The surface covered by the antibody was a patch of loops and adjoining helical turns, with acidic, polar and aromatic side chains, on a carrier domain-containing protein from Saccharothrix. All structures and binding outcomes described here came from computer prediction rather than measurement.

Target sequence: MSSAKAVVGSILTGEFRIRPEDMKPGATLADLNIDSLTVVELIEAVGQELGVRISEHEVTQWHTIPDLVATVEAKLAQRSAEPGR

Starting antibody Fv: VH: DVQLQESGPSLVKPSQTLSLTCSVTGDSVTSGARSWIRKFPGNRLEYMGYVNTSGSTTYNPSLKSRISITRDTSKNQYYLDLNSVTTEDTATYYCANGPFEYWGQGTLVTVSA VL: DIVLTQSPATLSVTPGNSVSLSCRASQSVGSNVHWYQQKSHESPRLLIKYATQRESGIPSRFSGSGSGTDFTLSINSVETEDFGMYFCQQLSNTSVTFGGGTKLEIK

Predicted structure:
Amino acid sequence: MSSAKAVVGSILTGEFRIRPEDMKPGATLADLNIDSLTVVELIEAVGQELGVRISEHEVTQWHTIPDLVATVEAKLAQRSAEPGR
Amino acid sequence: DVQLQESGPSLVKPSQTLSLTCSVTGDSVTSGARSWIRKFPGNRLEYMGYVNTSGSTTYNPSLKSRISITRDTSKNQYYLDLNSVTTEDTATYYCANGPFEYWGQGTLVTVSA
Amino acid sequence: DIVLTQSPATLSVTPGNSVSLSCRASQSVGSNVHWYQQKSHESPRLLIKYATQRESGIPSRFSGSGSGTDFTLSINSVETEDFGMYFCQQLSNTSVTFGGGTKLEIK
């Protein structure tokens, strides 16, 4: 269950204090004043919550929230597909 | 339908300021980030910078000392000012939305004595 | 700076044949590469975003692949309207840069 969308939204509105009304369709992270340093903090928080590693080369200030969610979903799928370790 | 259109002078003398306007229709200039890109003779594209929805700007470091991007929400326009131009600033200038999905038609600016 | 190197600089093809255009980044950019087509006297047209995601309205003969440093735009069965310039673009937190372009021309 707990979709990547739900976790990303919760972290943005909670830890990063983004107002839901500012999270407009097509808004990039830069539009939400999440700069390159803050992007690193965001992906670390999301990654810690979901148990995946997201590098700063995979998510940038040019991503929209749907783009970020899609990236996280791909990381989760990748983790599930890896043979034992 | 969102449309972007560049306007301004086609000829600027060296050492002057190049000033261009991007007119936005079909959308508010504040509904997303607004960018400037230029294309030099020989097909080299260069991202110049943007202004985001809150009015904060980010510039290509190679231009940082010379570039200013501003907007006027009452006219639904945003602007490029590039100071102290040389002939190497001759290019076609484009405005675009932040994620580069919509581009204006471009305007050629020649810098010549 | 992240440099994108496109090859070949010019690609001559007979309509109906398939081609692949290369874009190499000087350092890893993940999947943060977009592809554009630009025909003479037109503005760039977004074809592919994030290496593989075809933009709405773009014909299915266009596809993108790659991640990290090596990226490919493929055009299956080139049509006459496909001739023009193709640019790759990377969008990192620190910079936005474009490749030098590949000219696709009729053989």
């Amino acid at each position: 269950m707990s979709s990547a969308k739900a976790v990303v939204g919760s972290i943005l509105t909670g830890e990063f204090r983004i107002r839901p009304e500012d999270m407009k369709p097509g808004a990039t992270l830069a539009d939400l004043n999440i700069d390159s340093l803050t992007v690193v903090e965001l992906i670390e928080a999301v990654g810690q919550e979901l148990g995946v590693r997201i590098s700063e080369h995979e998510v940038t200030q040019w991503h929209t929230i749907p783009d970020l969610v899609a990236t996280v979903e791909a990381k989760l799928a990748q983790r599930s597909a890896e043979p034992g370790r | 339908d969102v449309q972007l259109q560049e306007s301004g002078p086609s000829l600027v003398k060296p050492s002057q300021t190049l000033s261009l306007t991007c007119s936005v229709t079909g959308d508010s200039v504040t509904s997303g980030a607004r960018s400037w890109i230029r294309k030099f003779p020989g097909n080299r594209l260069e991202y110049m910078g943007y202004v985001n929805t809150s009015g904060s700007t980010t510039y290509n470091p190679s231009l940082k000392s010379r570039i200013s991007i501003t907007r006027d929400t009452s006219k639904n326009q945003y602007y490029l000012d590039l100071n102290s131009v040389t002939t190497e600033d001759t290019a076609t200038y484009y405005c675009a939305n932040g994620p580069f999905e919509y581009w204006g038609q471009g305007t050629l600016v020649t810098v010549s004595a | 700076d992240i440099v994108l190197t496109q090859s070949p600089a010019t690609l001559s093809v007979t309509p109906g044949n398939s081609v692949s255009l290369s874009c190499r980044a000087s350092q890893s950019v993940g999947s943060n590469v977009h592809w554009y087509q630009q025909k003479s006297h037109e503005s760039p047209r977004l074809l592919i975003k994030y290496a593989t995601q075809r933009e709405s309205g773009i014909p299915s003969r266009f596809s993108g692949s790659g991640s990290g440093t090596d990226f490919t735009l493929s055009i299956n069965s080139v049509e006459t309207e496909d001739f023009g310039m193709y640019f790759c673009q990377q969008l990192s937190n620190t910079s936005v840069t474009f490749g030098g372009g590949t000219k696709l021309e009729i053989k």

Numbering ran sequentially along each chain. Antibody residues are marked HC (heavy chain) or LC (light chain), and unmarked residues belong to the target. Each candidate carried one substitution and was compared with the parent sequence, the best design up to that point.

LC Gly30Thr, in CDR-L1, was predicted to preserve affinity for the target. Glycine had only grazed His57, and threonine grazed both His57 and Glu58. Such glancing contacts apparently added little, and glycine stayed.

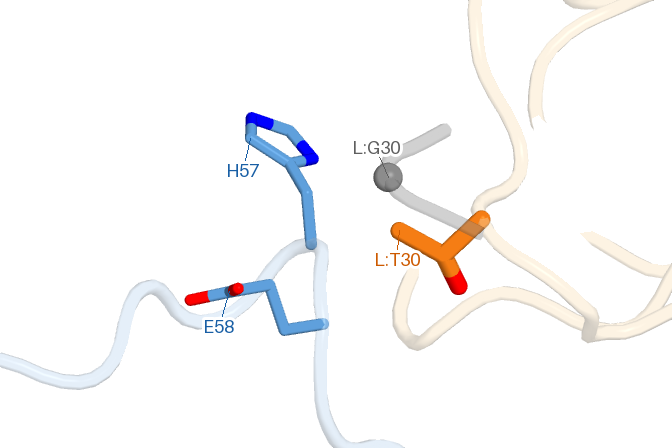
LC Gly30Thr near His57 and Glu58, with the old side chain gray, the new one orange and target residues blue. Each close-up shows one of several predicted models, with close polar atoms joined by dashes; the description keeps to bonds found in a majority of the models.

What LC Ser28Arg, in the same loop, did to predicted binding was essentially nothing. Arginine, like serine, merely brushed His57. Its long, charged side chain found no steady partner, and it was not adopted.

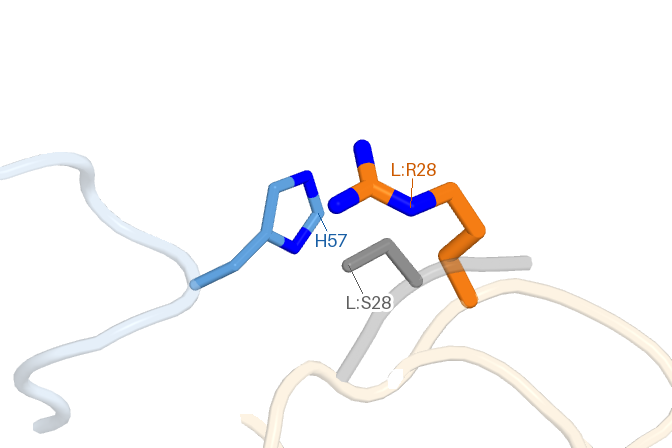
LC Ser28Arg near His57.

For HC Arg34Trp, in CDR-H1, the predicted advantage went to the variant. Neither side chain held a steady contact with the target, but the surroundings changed. HC Ala33 now packed against Asp31, HC Asn52 against Asn33 and LC Asn93 against Val39, while LC Tyr50 let go of Asp67. Replacing a charge with a large aromatic ring may have helped indirectly, by reseating the binding loops. This candidate became the parent sequence.

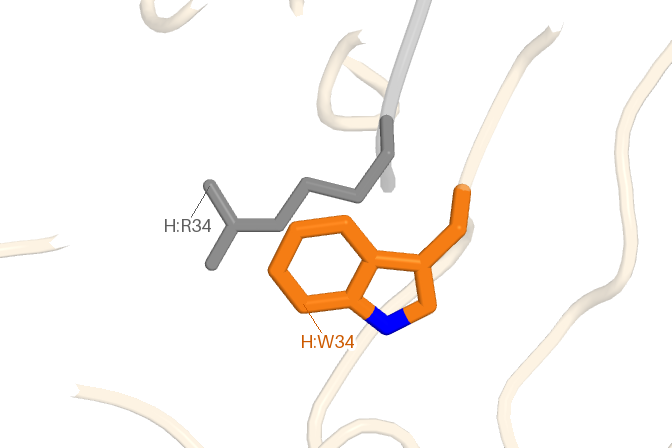
HC Arg34Trp, with no target residue close enough to be drawn.

In CDR-L2, LC Tyr50His kept modelled binding steady. Tyrosine had lain against His63 and hydrogen-bonded to the Trp62 backbone, whereas histidine kept the packing and bonded to Asp67 instead. Elsewhere, HC Thr53 lost its bond to the Asp31 backbone and LC Asn93 left Val39. One polar aromatic ring seemed able to stand in for another, and tyrosine remained.

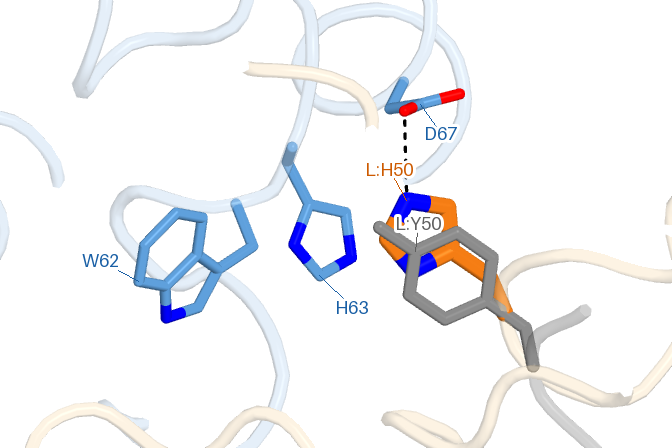
LC Tyr50His with Trp62, His63 and Asp67.

Predicted binding after HC Ala33Val, in CDR-H1, was stronger. Both residues made a backbone hydrogen bond to Asp31, but valine packed against Ala30 where alanine had rested on Asp31. LC Ser28 gained a backbone bond to His57, while HC Tyr50 left Ala30, HC Asn52 stopped packing on Asn33 and HC Thr53 lost its bond to Asp31. A compact hydrophobic branch plausibly fitted well against the methyl group of Ala30. Valine joined HC Trp34 in the parent sequence.

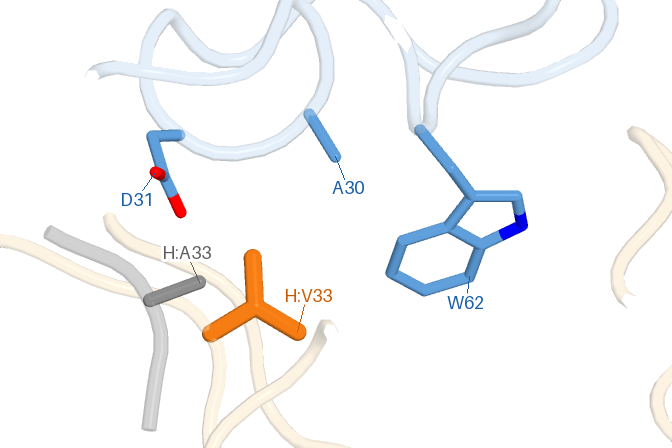
HC Ala33Val with Ala30, Asp31 and Trp62.

LC Asn32Ser, in CDR-L1, was classed by the prediction as sharply affinity-lowering. Asparagine had hydrogen-bonded to the His57 backbone, and with serine the complex could not be placed reliably. The shorter side chain may have been unable to reach that backbone, although an uncertain model could not establish this. Asparagine was kept.

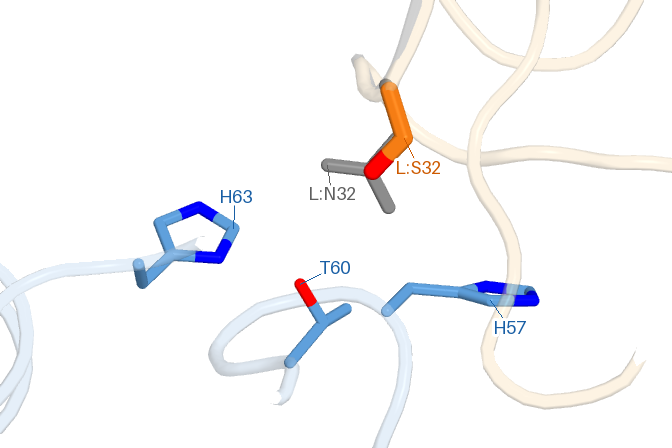
LC Asn32Ser laid onto the parent's pose, with His57, Thr60 and His63.

HC Gly98Asn, in CDR-H3, was expected to reduce affinity relative to the parent sequence. Glycine had scarcely reached Trp62, while asparagine packed against it, so the added contact did not explain the loss. Burying a polar amide or restricting a flexible backbone could have carried a cost. Glycine stayed.

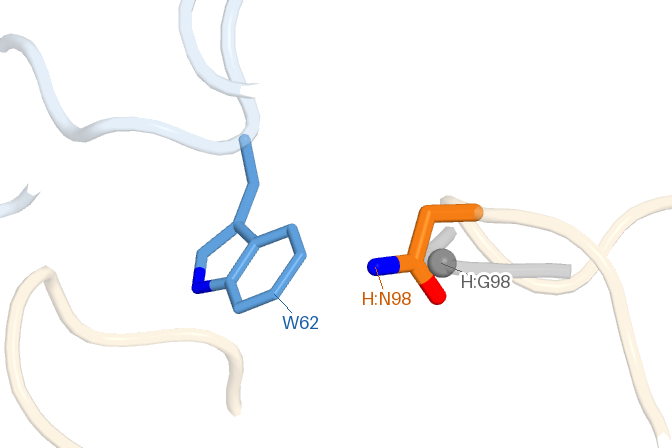
HC Gly98Asn beside Trp62.

The computed effect of HC Asn52Gln, in CDR-H2, was to reduce binding. Glutamine preserved the hydrogen bond to Asn33 and added one to the Ala30 backbone. Further bonds formed from HC Thr53 to Asp31, HC Ser54 to Asn33 and LC Asn32 to His63, while LC Ser28 lost its bond to His57. Added hydrogen bonds were thus a poor guide, perhaps because the longer side chain fitted less comfortably. The substitution was dropped.

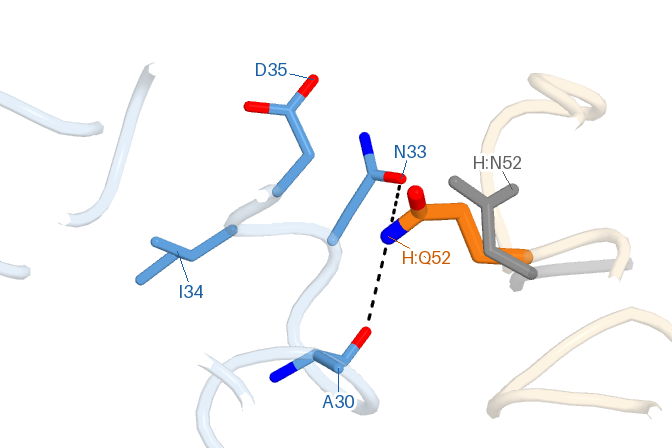
HC Asn52Gln with Ala30, Asn33, Ile34 and Asp35.

Between LC Asn32Trp and the parent sequence, the predicted advantage lay heavily with the parent. Where asparagine had bonded to the His57 backbone, tryptophan left no trustworthy binding arrangement. Since a smaller and a much larger residue had both fared badly, this position probably depended on the reach and hydrogen-bonding geometry of the amide. Asparagine again stayed.

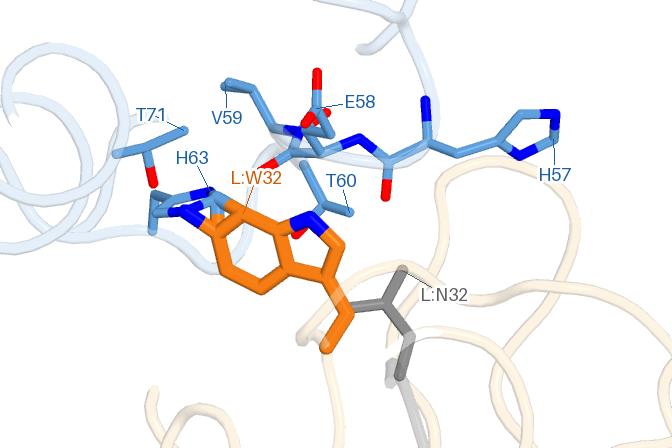
LC Asn32Trp with His57, Glu58, Val59, Thr60, His63 and Thr71.

In CDR-H1, HC Gly32Arg raised predicted binding. Glycine had made only fleeting contact with Asp31, and arginine packed against it. A positive side chain near that carboxylate was chemically reasonable, though no salt bridge was seen. The improvement came despite the loss of hydrogen bonds from HC Asn52 to Asn33 and from LC Ser28 to His57. The parent sequence now carried HC Arg32, HC Val33 and HC Trp34.

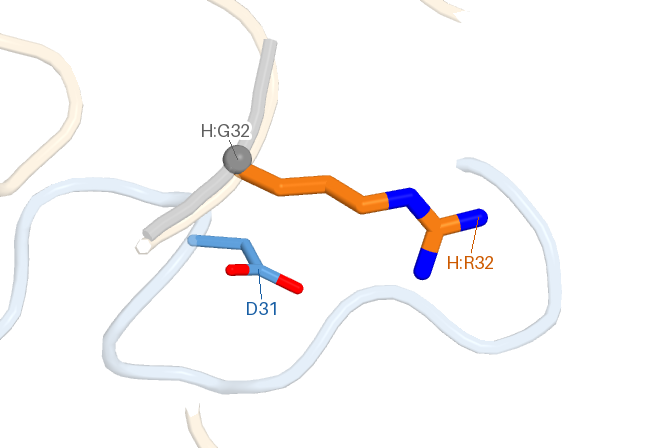
HC Gly32Arg beside Asp31.

Modelled binding after LC Leu91Tyr, in CDR-L3, was much weaker. Both side chains packed against Trp62, but with tyrosine the backbone hydrogen bonds from LC Ser92 to Trp62 and from LC Asn93 to Gln61 disappeared. The larger ring probably pushed the two loops out of register. New contacts with Asp67, a salt bridge from LC Lys49 and packing and a hydrogen bond from LC Tyr50, did not compensate. Leucine was retained.

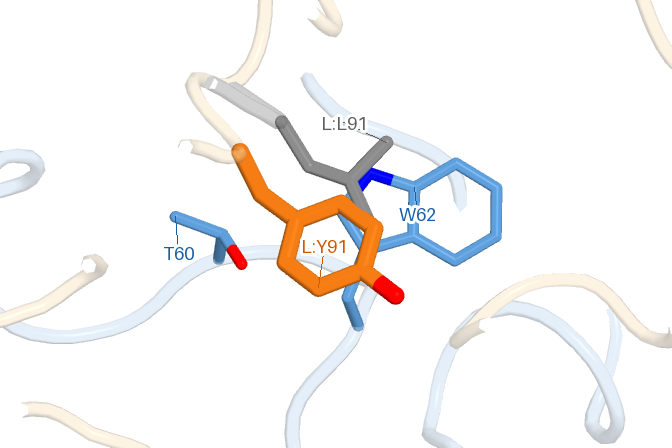
LC Leu91Tyr with Thr60 and Trp62.

HC Val33Leu was marked by the prediction as affinity-lowering. In the current parent sequence, valine packed against both Ala30 and Trp62 and made its backbone bond to Asp31. Leucine kept that bond and the Trp62 contact but lost Ala30. Its longer side chain apparently suited the space less well, and it was set aside.

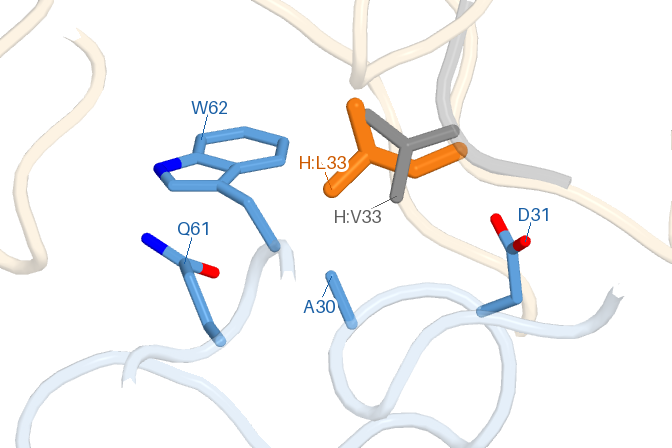
HC Val33Leu with Ala30, Asp31, Gln61 and Trp62.

HC Val33Ile, compared with the parent sequence, was predicted to reduce affinity. Isoleucine kept all of valine's contacts, and hydrogen bonds returned from HC Asn52 to Asn33 and from HC Thr53 to the Asp31 backbone. The contacts therefore offered no explanation. Together with alanine and leucine, the result suggested a narrow size preference centred on valine, which stayed.

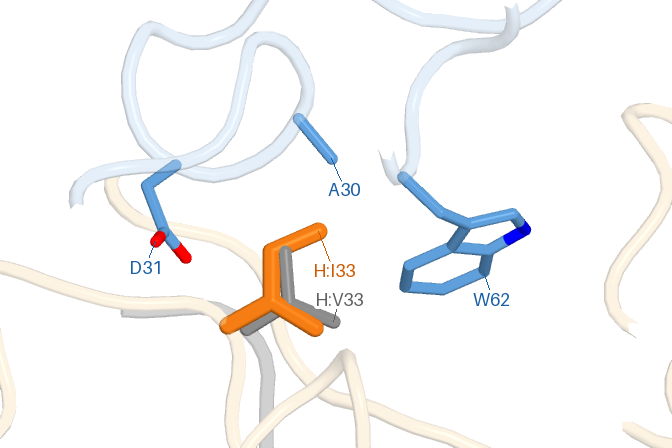
HC Val33Ile with Ala30, Asp31 and Trp62.

What LC Tyr50Asn did to computed binding was to weaken it. Asparagine hydrogen-bonded to His63 and Asp67, but gave up tyrosine's packing against His63 and its bond to the Trp62 backbone. Histidine had also lacked that bond yet had been tolerated, so the ring against His63 was the likelier requirement. Tyrosine was kept.

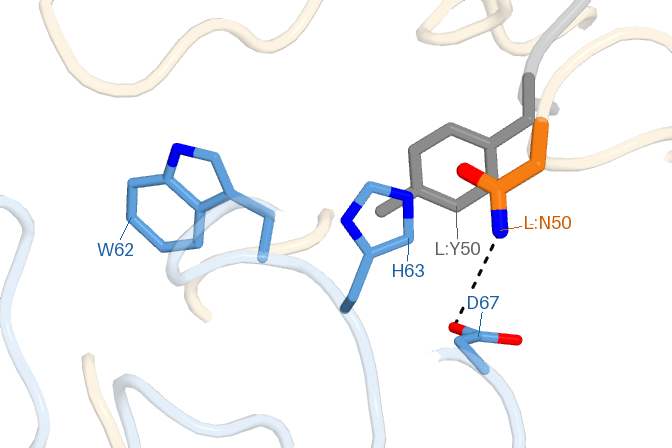
LC Tyr50Asn with Trp62, His63 and Asp67.

For HC Asn52Leu, the predicted advantage went to the parent sequence. By this stage HC Asn52 only skimmed Asn33, and leucine made no lasting target contact, although HC Thr53 gained a hydrogen bond to Asn33. A hydrophobic side chain may have been ill suited to this polar edge, and it was not carried forward.

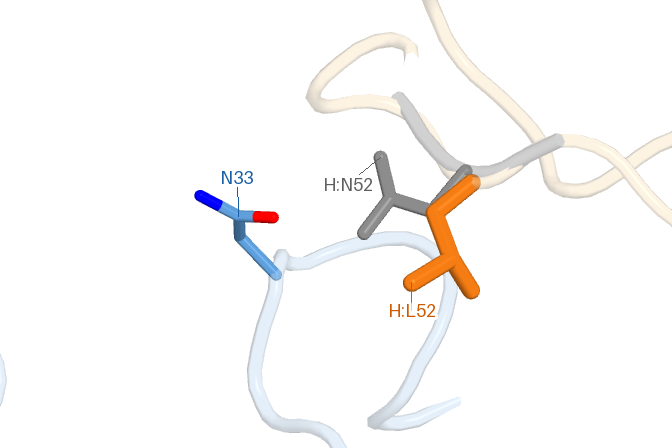
HC Asn52Leu near Asn33.

At the same position, HC Asn52Asp lowered expected binding. Aspartate brushed Asn33 just as asparagine had, and LC Tyr50 regained its packing and hydrogen bond with Asp67, so the contacts did not account for the decline. A negative charge may have been unwelcome near the target's acidic residues. With glutamine and leucine also worse, a short, neutral amide appeared to fit best, and asparagine stayed.

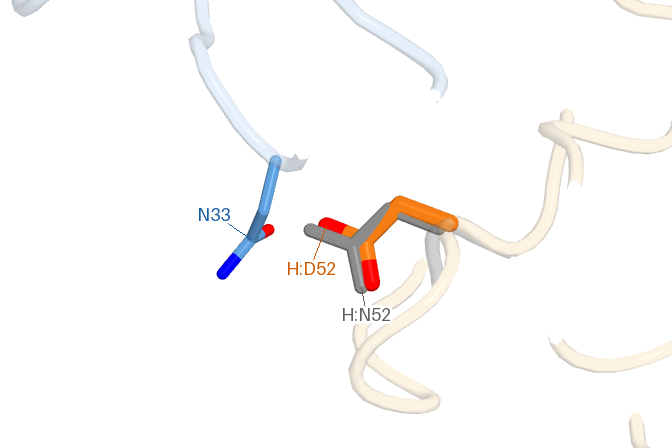
HC Asn52Asp near Asn33.

The best design overall combined HC Gly32Arg, HC Ala33Val and HC Arg34Trp, all in CDR-H1. It was predicted to bind far better than the starting antibody, with a confidently modelled interface.

Final antibody Fv: VH: DVQLQESGPSLVKPSQTLSLTCSVTGDSVTSRVWSWIRKFPGNRLEYMGYVNTSGSTTYNPSLKSRISITRDTSKNQYYLDLNSVTTEDTATYYCANGPFEYWGQGTLVTVSA VL: DIVLTQSPATLSVTPGNSVSLSCRASQSVGSNVHWYQQKSHESPRLLIKYATQRESGIPSRFSGSGSGTDFTLSINSVETEDFGMYFCQQLSNTSVTFGGGTKLEIK

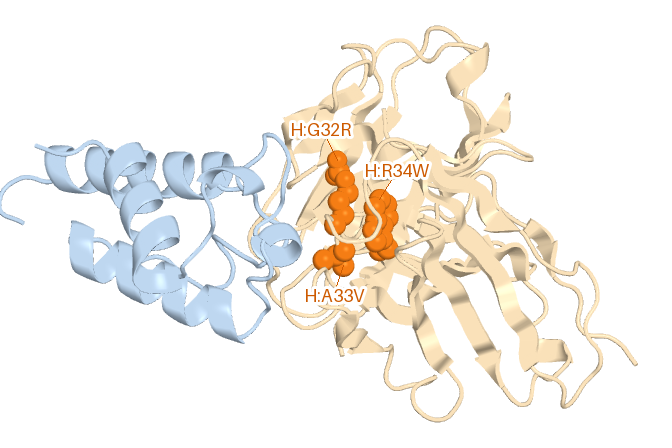
The whole final complex, with the target pale blue, the antibody pale orange and the side chains that differ from the start as orange spheres.

Overall, the predictions favored a close fit around two neighboring parts of the target. At Ala30 and Asp31, they preferred valine at HC 33 over smaller or larger hydrophobic residues, and arginine at HC 32 packed against Asp31, which HC Thr53 also touched. Tryptophan at HC 34 helped without steady contact of its own. In the loop from His57 to His63, Trp62 was enclosed by HC Val33, HC Tyr50 and LC Leu91, while LC Ser92 and LC Asn93 made backbone bonds to Trp62 and Gln61. That loop was best served by asparagine at LC 32 for the His57 backbone, leucine at LC 91, and a ring, tyrosine or histidine, at LC 50 against His63.

The predictions disfavored extra bulk at LC 91, asparagine in place of glycine at HC 98, either replacement of LC Asn32, and a longer, hydrophobic or acidic residue at HC 52. The substitutions tried at LC 28 and LC 30 made little difference. Additional hydrogen bonds, including those to Asp67, did not by themselves improve predicted binding, which appeared to depend more on side chains of the appropriate size and on intact backbone pairing.